Mutating a minibinder against a cupin domain, one step at a time

The target is the (S)-ureidoglycine aminohydrolase cupin domain-containing protein.

Target sequence: MIWDGTDVNPAAPTKVTVVNHNDNPQEWSEYHFTEPAEGPQVAGELFFIREGGSTGTHLSGMWRSGKGIAGSDTDPDGTLRTPYTGVLGHETILLLEGEVEVRETESGRVTNYRAGDLIGLNSGQHITWTSKGSFTKKLWVITTDRLPE

Starting binder: DLEEQLRRIAGGRVLTSREVFEAFQRVRLEVYAEYEASGGKMTDDDYHRLVEEKQMQILRFQARQVRRARAEAAQ

Predicted starting complex, target first:
Amino acid sequence: MIWDGTDVNPAAPTKVTVVNHNDNPQEWSEYHFTEPAEGPQVAGELFFIREGGSTGTHLSGMWRSGKGIAGSDTDPDGTLRTPYTGVLGHETILLLEGEVEVRETESGRVTNYRAGDLIGLNSGQHITWTSKGSFTKKLWVITTDRLPE
Amino acid sequence: DLEEQLRRIAGGRVLTSREVFEAFQRVRLEVYAEYEASGGKMTDDDYHRLVEEKQMQILRFQARQVRRARAEAAQ
């Protein structure tokens, strides 16, 4: 049984969870995401490795997108473009497979990443995430600095 | 009502991170329906502002649940 955060003991240790990303776990969830620029889209699939924590401030897992993964919401070549603002917290990413372009909205800066790159996304920053090519996969971790008073 | 929806999901406990995340996405979709229905009266900035306001309400709810759970554990 994967830890699901229903235990209200914030200091309690969780069961060790082991997933090899190359085994393509079977329990992927569609990532339904909505921004005005693209409207509602299925922006790839998520697999959660941690869904809890004492305050709901830790979320981590894998994400994937590509041909046949996100259904009709990619271009025919598997490209997915998602305007994104992460507000749950700062996000740390290891790109496991594929290539990604990140455009920062305010500065206009564009950076291209490839498998092996580590990417830090700032909470509240507007970007456009573009997964290039037929398949992209990442490990992601989000933590919240502090819950509001 | 967002507060009532959150209470129904939580059942008196702290929400999981996934539940908070999913509530965040429901808020985006909900506000988008309002944005579309506005016929252009609601700008993209209005959309983002309203989404952020509602997502902050979710985080405030979660903070209250954490405080309550910690208080109960201390007894």
């Amino acid at each position: 049984m994967i830890w699901d955060g229903t235990d209200v003991n914030p200091a309690a240790p969780t069961k060790v969870t082991v997933v090899n990303h190359n085994d393509n776990p079977q329990e992927w969830s569609e990532y339904h995401f909505t921004e005005p620029a693209e409207g509602p889209q299925v922006a790839g699939e998520l697999f959660f490795i941690r869904e809890g924590g004492s305050t709901g401030t830790h979320l981590s897992g894998m994400w994937r997108s590509g041909k046949g993964i996100a259904g009709s919401d990619t271009d025919p070549d598997g490209t997915l473009r998602t305007p994104y603002t992460g507000v749950l917290g700062h996000e740390t990413i290891l790109l496991l497979e594929g290539e990604v372009e990140v455009r920062e909205t305010e500065s206009g800066r564009v950076t291209n990443y490839r498998a092996g790159d580590l990417i830090g996304l700032n909470s509240g920053q507007h970007i456009t995430w573009t997964s290039k090519g037929s398949f992209t996969k990442k490990l992601w971790v989000i933590t919240t600095d502090r819950l509001p008073e | 009502d967002l507060e009532e929806q959150l209470r129904r999901i939580a059942g008196g406990r702290v929400l999981t991170s996934r539940e908070v995340f999913e509530a965040f996405q429901r808020v985006r979709l909900e506000v988008y329906a309002e944005y579309e229905a506005s016929g252009g009266k609601m700008t993209d900035d209005d959309y983002h502002r309203l989404v952020e306001e509602k997502q902050m309400q979710i985080l405030r709810f979660q903070a209250r649940q954490v405080r309550r759970a910690r208080a109960e554990a201390a007894q």

Every structure here is a computer prediction, and each verdict on binding comes from scoring those predicted interfaces, not from a measurement.

1. According to the prediction, the L15V variant binds the target better than the starting design. Leu15 sits in the loop just before the binder's second helix, where it only grazed the target's Gly56; the smaller Val15 has no lasting contact at all. The changes lay elsewhere. The binder's Phe21 gained packing on Leu88, and its Arg67 side chain gained a hydrogen bond to the backbone of Pro148, while its Gln62 lost its hold on Thr55 and Leu147. These mixed shifts don't clearly explain the gain. L15V is carried forward as the best design so far.

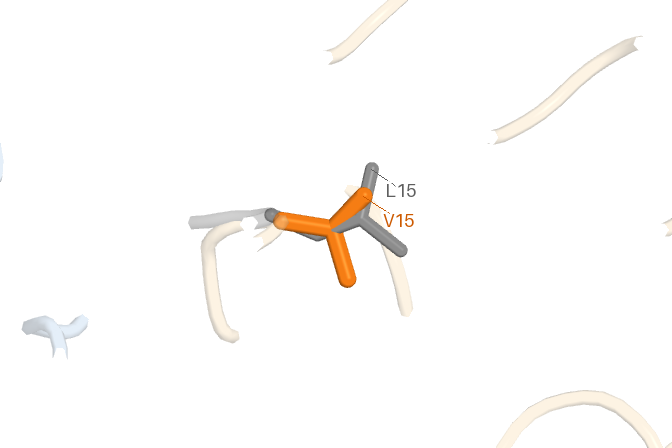
Close-up of L15V, with the old side chain in gray and the new one in orange; the target, blue in these close-ups, has no residue near enough to be drawn. Throughout, dashed lines are the polar contacts of just the one model drawn; the text follows the consensus of the predictions, so the two can differ.

2. Quick pass on R28I: predicted to hurt binding, and by a wide margin. Arg28, on the binder's second helix, packed against the target's Phe33, formed a salt bridge with Glu35 and hydrogen-bonded to the backbone of Thr34. Ile28 still packed on Phe33 and Thr34, but the polar contacts were gone. The whole binder also shifted, and Ser17 lost several of its contacts. A likely reason is that isoleucine's side chain cannot form hydrogen bonds. The mutation was dropped.

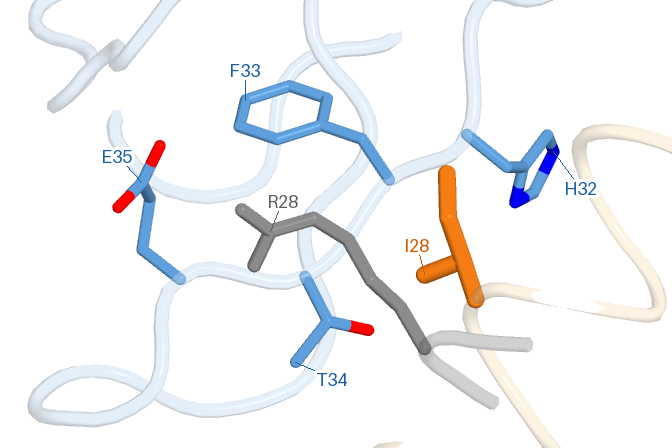
Close-up of R28I beside target residues His32, Phe33, Thr34 and Glu35.

3. Were the binder to take on Y47F, the expected result would be no real change in binding. Tyr47, on the binder's third helix, packed on the target's Pro36 and used its side chain to hydrogen-bond to the backbone of Thr34. Phe47 lacks the hydroxyl, so that bond disappeared, but the aromatic ring stayed on Pro36. The ring contact may matter more here than the hydrogen bond. The best design so far kept its tyrosine.

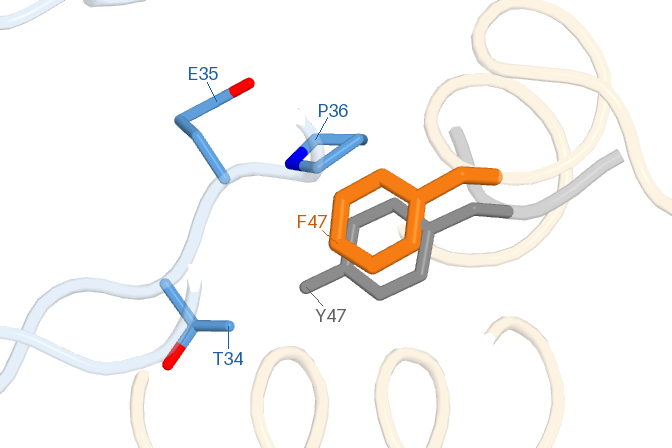
Close-up of Y47F beside target residues Thr34, Glu35 and Pro36.

4. According to the prediction, the D44E variant binds the target about as well as the best design so far. Asp44 lies near the start of the binder's third helix, against the target's Pro36. Glu44 is slightly longer but carries the same negative charge, and it rested on the same proline. With charge and contact both preserved, a flat result is unsurprising. The mutation was not carried forward.

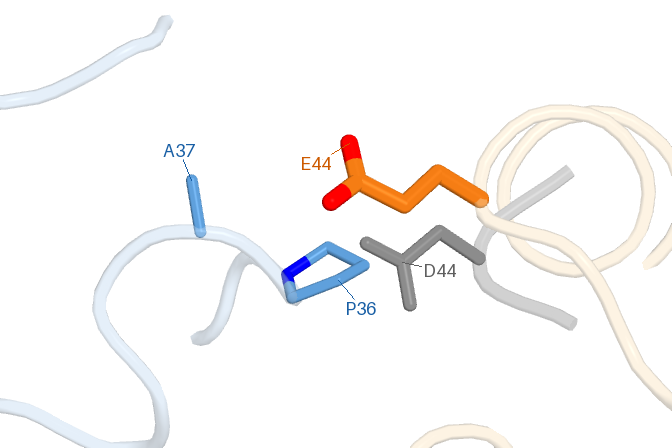
Close-up of D44E beside target residues Pro36 and Ala37.

5. Quick pass on R18F: predicted to hurt binding badly. Arg18, on the binder's second helix, made a salt bridge with the target's Glu51, hydrogen-bonded to Ser29 and packed on Phe48, while its backbone also bonded to the backbone of Glu51. The mutant's predicted placement was too uncertain to read new contacts from. Still, phenylalanine has no charge to offer Glu51, which probably counts against it. Arg18 stayed.

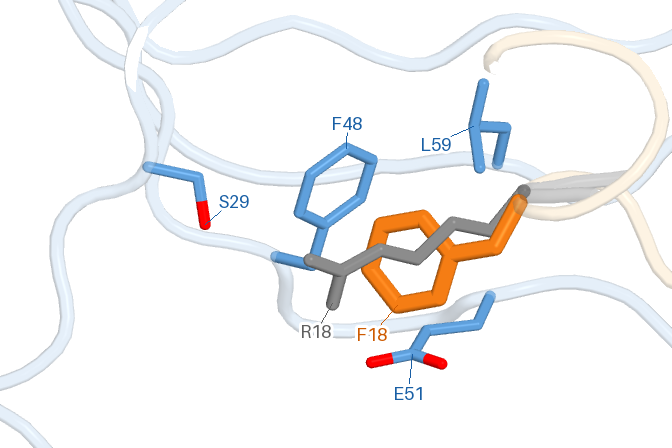
Close-up of R18F, laid onto the earlier design's pose, beside target residues Ser29, Phe48, Glu51 and Leu59.

6. Were the binder to take on V14P/A69T/R70N, the modelled result would be roughly unchanged binding. Val14, in the loop before the second helix, had packed on the target's Asn9 and Ser54; Ala69 and Arg70, late in the third helix, had both leaned on Val8. None of the three replacements kept a lasting contact. Gln62 regained packing on Leu147, while Ser17 lost a hydrogen bond to the backbone of Gly56. Perhaps these outer contacts contribute little, though three mutations together could also mask one another. None was kept.

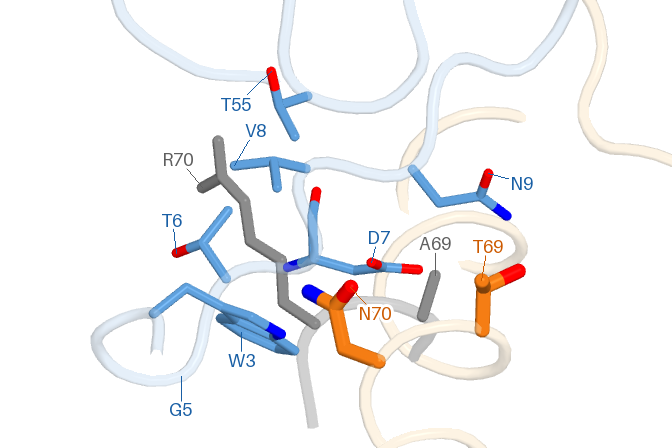
Close-up of A69T and R70N beside target residues Trp3, Gly5, Thr6, Asp7, Val8, Asn9 and Thr55.

7. According to the prediction, the R67K variant binds the target no differently from the best design so far. Arg67, on the third helix, used its side chain to hydrogen-bond to the backbone of the target's Pro148. Lys67 gave up that bond and came only loosely near Glu149. The positive charge was retained, which may be why so little changed. Arginine remained in place.

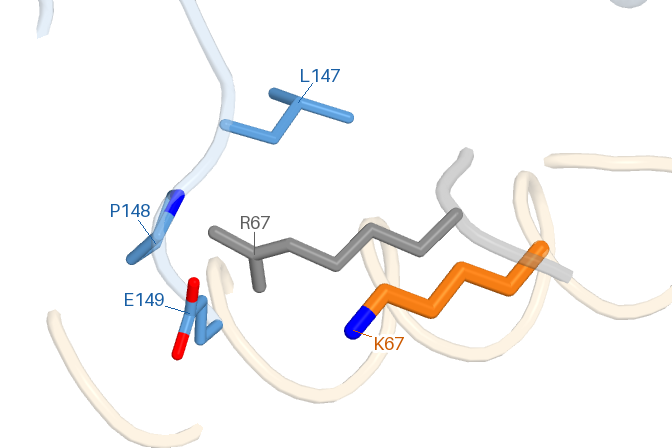
Close-up of R67K beside target residues Leu147, Pro148 and Glu149.

8. Quick pass on A73V: predicted to be close to neutral for binding. Ala73, near the binder's C-terminal end, had only a slight brush with the target's Val8. The larger Val73 packed on Thr6 instead, but Ala69 lost its contact with Val8 and Ser17 lost its bond to the backbone of Gly56. The small gain in hydrophobic contact may simply have been offset. Alanine was retained.

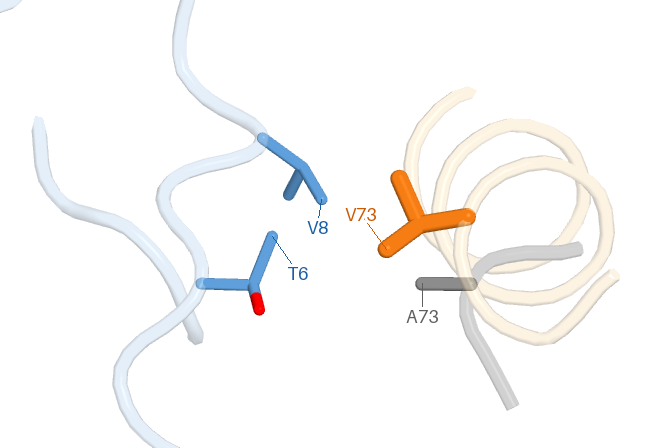
Close-up of A73V beside target residues Thr6 and Val8.

9. Were the binder to take on V14Q/R18L/V66I, the expected result would be a severe loss of binding. Before the change, Val14 touched the target's Asn9 and Ser54, Arg18 held Glu51 and Ser29, and Val66, on the third helix, packed on Thr55 and Leu147. The model could not place this mutant reliably, so its new contacts are unknown. Losing the charge at position 18 is a plausible contributor, as leucine cannot pair with Glu51, but this trial cannot separate the three mutations. All were set aside.

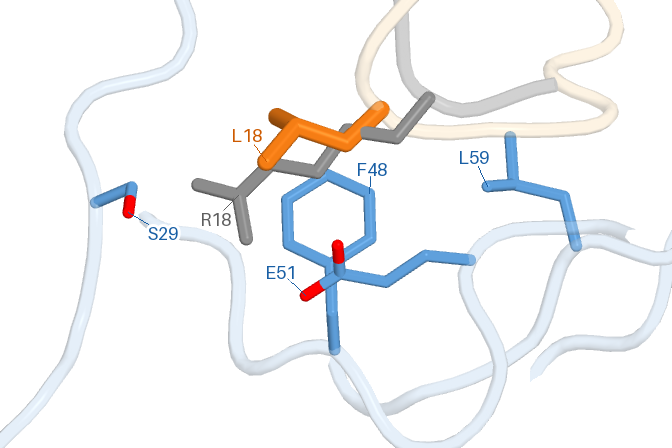
Close-up of R18L, laid onto the earlier design's pose, beside target residues Ser29, Phe48, Glu51 and Leu59.

10. According to the prediction, the R18M variant binds the target far worse than the best design so far. Here the new contacts could be read: Met18 packed on the target's Ser29 and nothing else, with the salt bridge to Glu51 and the packing on Phe48 both gone. The binder shifted, Ser17 lost contacts with Gly56 and Leu59, and His48 moved onto Thr85 and Val87. Methionine is long but uncharged, so length alone probably cannot replace arginine here. Arg18 stayed once more.

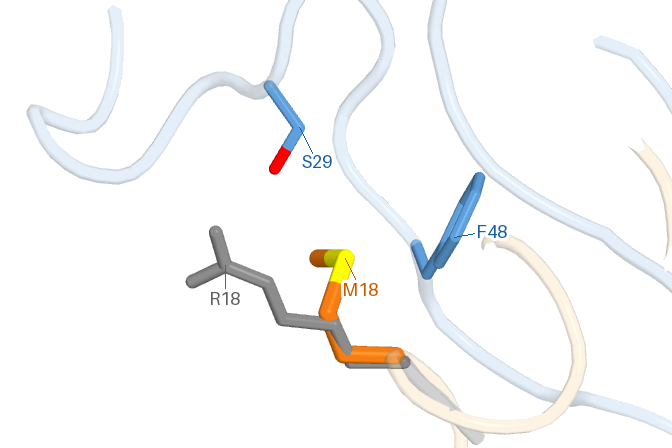
Close-up of R18M, with the old binder laid onto the new pose, beside target residues Ser29 and Phe48.

11. Quick pass on R28E: predicted to leave binding about where it was. This mutation reverses the charge on the second helix, beside the target's Glu35. The salt bridge went, as did the packing on Phe33, and the binder's His48 lost its own hydrogen bond to Glu35. Yet Glu28 still reached the backbone of Thr34 with a hydrogen bond. That surviving bond may explain why this mutant was tolerated when R28I was not. The best design so far kept Arg28.

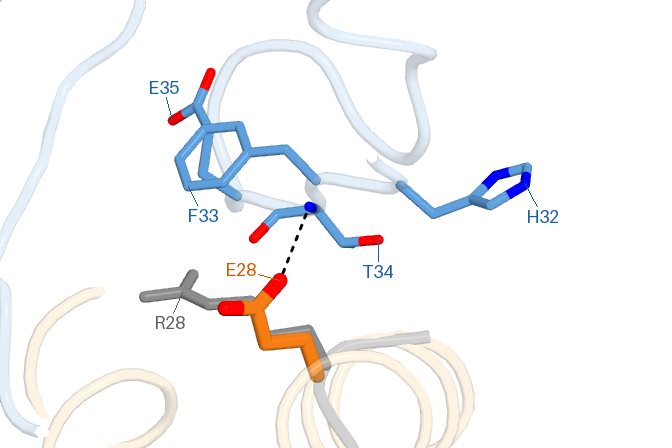
Close-up of R28E beside target residues His32, Phe33, Thr34 and Glu35.

12. Were the binder to take on F21Q/R67A/R70E, the modelled result would be a heavy loss of binding. Phe21, on the second helix, was buried among the target's Tyr31, Leu46, Phe48, Leu59 and Leu88. Arg67 bonded to the backbone of Pro148, and Arg70 packed on Val8. No dependable placement came out for the mutant. Putting a polar glutamine into a greasy pocket is a likely problem, but the other two mutations may share the blame. None was carried forward.

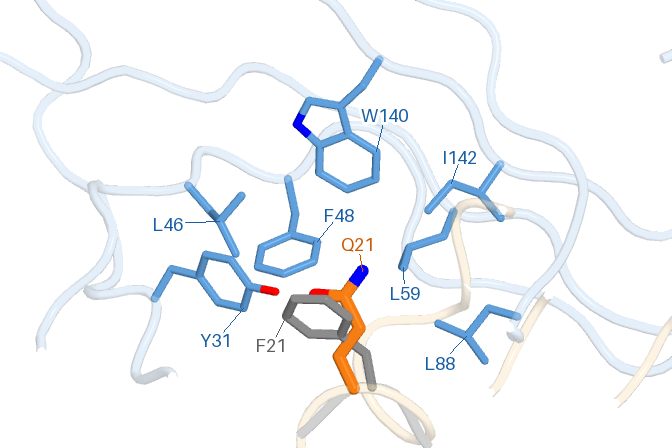
Close-up of F21Q, laid onto the earlier design's pose, beside target residues Tyr31, Leu46, Phe48, Leu59, Leu88, Trp140 and Ile142.

13. According to the prediction, the F21Y variant binds the target much worse than the best design so far. Tyr21 packed on the same five residues as Phe21: Tyr31, Leu46, Phe48, Leu59 and Leu88. The listed losses were nearby, where Ser17 dropped its bond to the backbone of Gly56 and Gln25 came off Tyr31. The contacts alone don't account for so large a drop; the added hydroxyl, a polar group in a hydrophobic pocket, may be the reason. Phenylalanine was retained.

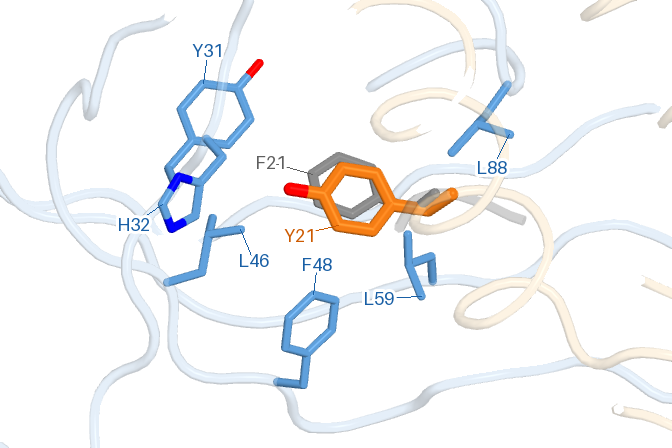
Close-up of F21Y beside target residues Tyr31, His32, Leu46, Phe48, Leu59 and Leu88.

14. Quick pass on R28N/H48E/A69G: predicted to hurt binding severely. Asn28, shorter than arginine, made only faint contact with the target's Thr34 and lost the hydrogen bond there. On the third helix, Glu48 exchanged His48's bond to Glu35 for one to His126, and Gly69 all but let go of Val8. The short reach of asparagine may have hurt, but the three mutations came as a package. The best design so far was unchanged.

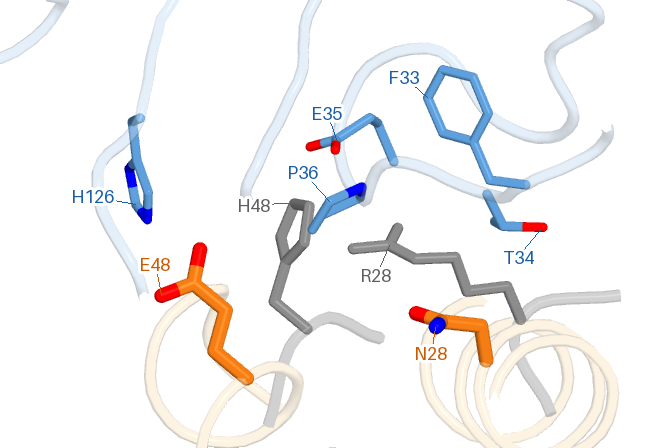
Close-up of R28N and H48E beside target residues Phe33, Thr34, Glu35, Pro36 and His126.

15. Were the binder to take on V20W/R28V/D44W, the expected result would be a large loss of binding. Val20, on the second helix, had packed on the target's Leu88; Arg28 had gripped Thr34 and Glu35; Asp44 had rested on Pro36. The mutant could not be positioned with any certainty. Valine at position 28 cannot hydrogen-bond through its side chain, and two bulky tryptophans may not fit, but no single mutation can be blamed. All three were discarded.

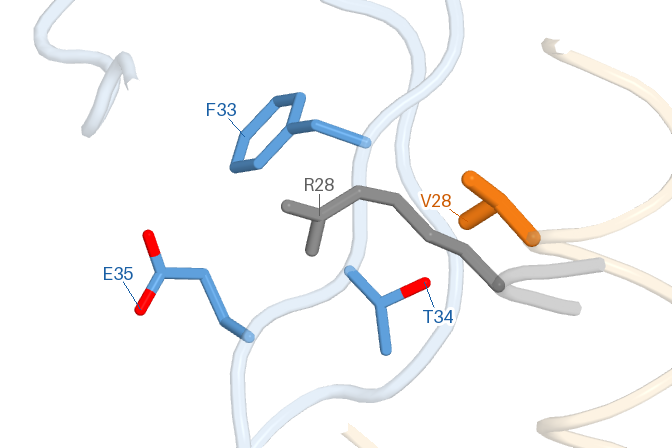
Close-up of R28V beside target residues Phe33, Thr34 and Glu35.

16. According to the prediction, the Q25K variant binds the target far worse than the best design so far. Gln25, in the middle of the second helix, packed on the target's Tyr31. Lys25 moved to His32 instead, and the binder shifted with it: Arg18 lost its backbone bond with Glu51, and Phe21 came away from Leu59. The two side chains are similar in size, so the added positive charge is the likelier culprit. Glutamine stayed.

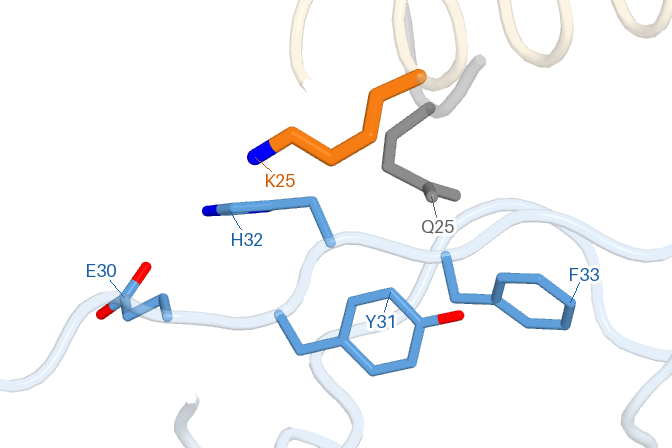
Close-up of Q25K beside target residues Glu30, Tyr31, His32 and Phe33.

17. Quick pass on A73G: predicted to make little difference to binding. Ala73 had almost no contact with the target's Val8 to begin with, and Gly73 had none that lasted. Ala69, one turn earlier on the third helix, also lost its packing on Val8. With so little at stake at this position, a flat result fits. Alanine was kept.

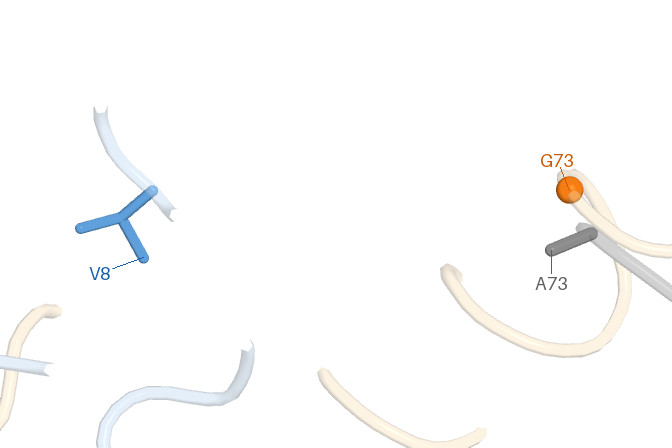
Close-up of A73G beside target residue Val8.

18. Were the binder to take on Y32Q, the modelled result would be a marked loss of binding. Tyr32, on the second helix, spread across the target's Thr34, Pro36, Gly39 and Pro40. Gln32 gained a hydrogen bond to Thr34 and still touched Pro40, but lost Pro36 and Gly39. An aromatic ring packs well on proline, and one new hydrogen bond apparently did not make up for losing it. Tyr32 remained.

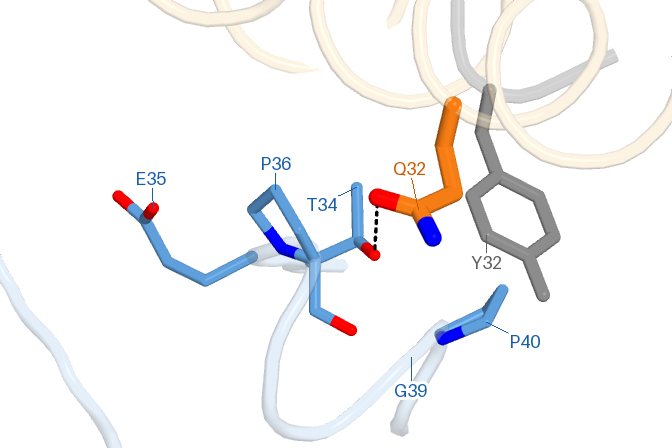
Close-up of Y32Q beside target residues Thr34, Glu35, Pro36, Gly39 and Pro40.

19. According to the prediction, the R28Q/L59F/V66I variant binds the target better than the best design so far. Gln28 gave up the salt bridge to Glu35 but kept the hydrogen bond to the backbone of Thr34 and the packing on Phe33. On the third helix, Leu59 had touched only Pro148, whereas Phe59 also reached Val87, Leu88 and Thr144. Ile66 kept Thr55 and Leu147 and added Gly56. More hydrophobic contact along this helix may account for the gain, though the three mutations were not tested separately. All three are carried forward.

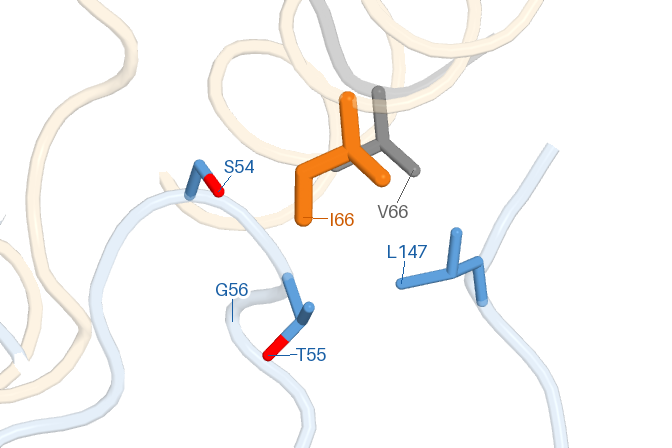
Close-up of V66I beside target residues Ser54, Thr55, Gly56 and Leu147.

The best design overall is therefore the starting binder with L15V/R28Q/L59F/V66I, predicted to bind far better than the start.

Final design: DLEEQLRRIAGGRVVTSREVFEAFQRVQLEVYAEYEASGGKMTDDDYHRLVEEKQMQIFRFQARQIRRARAEAAQ

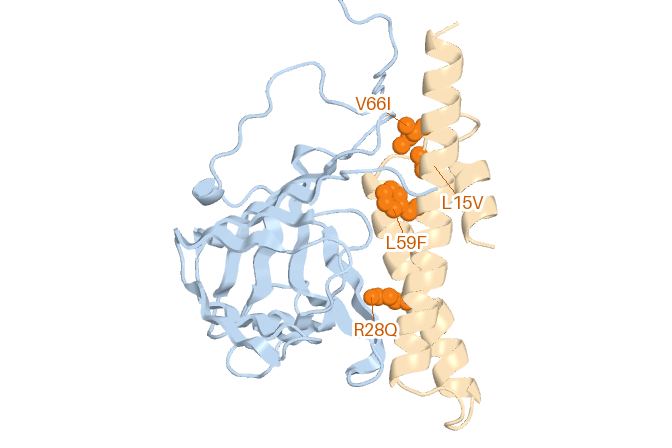
The whole final complex, with the target in pale blue, the binder in pale orange and the side chains that differ from the start as orange spheres.

What does this target want from a binder? The predictions favor an arginine at position 18, facing the target's Glu51 and Ser29; every uncharged replacement came out far worse, although one was tested only in company. Position 21 calls for phenylalanine in the pocket formed by Tyr31, Leu46, Leu59 and Leu88, where even tyrosine's extra hydroxyl was costly. Position 32 favors an aromatic ring against Pro36 and Pro40, and position 25 an uncharged glutamine beside Tyr31 and His32.

Position 28 is more flexible. Arginine, glutamate and glutamine, all able to hydrogen-bond to the backbone of Thr34, were accepted, while isoleucine alone was not. Asparagine and valine appeared only in losing combinations, so the case against them is weaker.

On the third helix, larger hydrophobic side chains at 59 and 66 look promising against Val87, Leu88, Leu147 and Pro148, but their separate shares are unknown. The swaps Y47F, D44E and R67K changed little, as did either mutation at position 73. The main things to avoid are removing the charge at 18, adding polarity at 21, adding positive charge at 25 and giving up the aromatic ring at 32.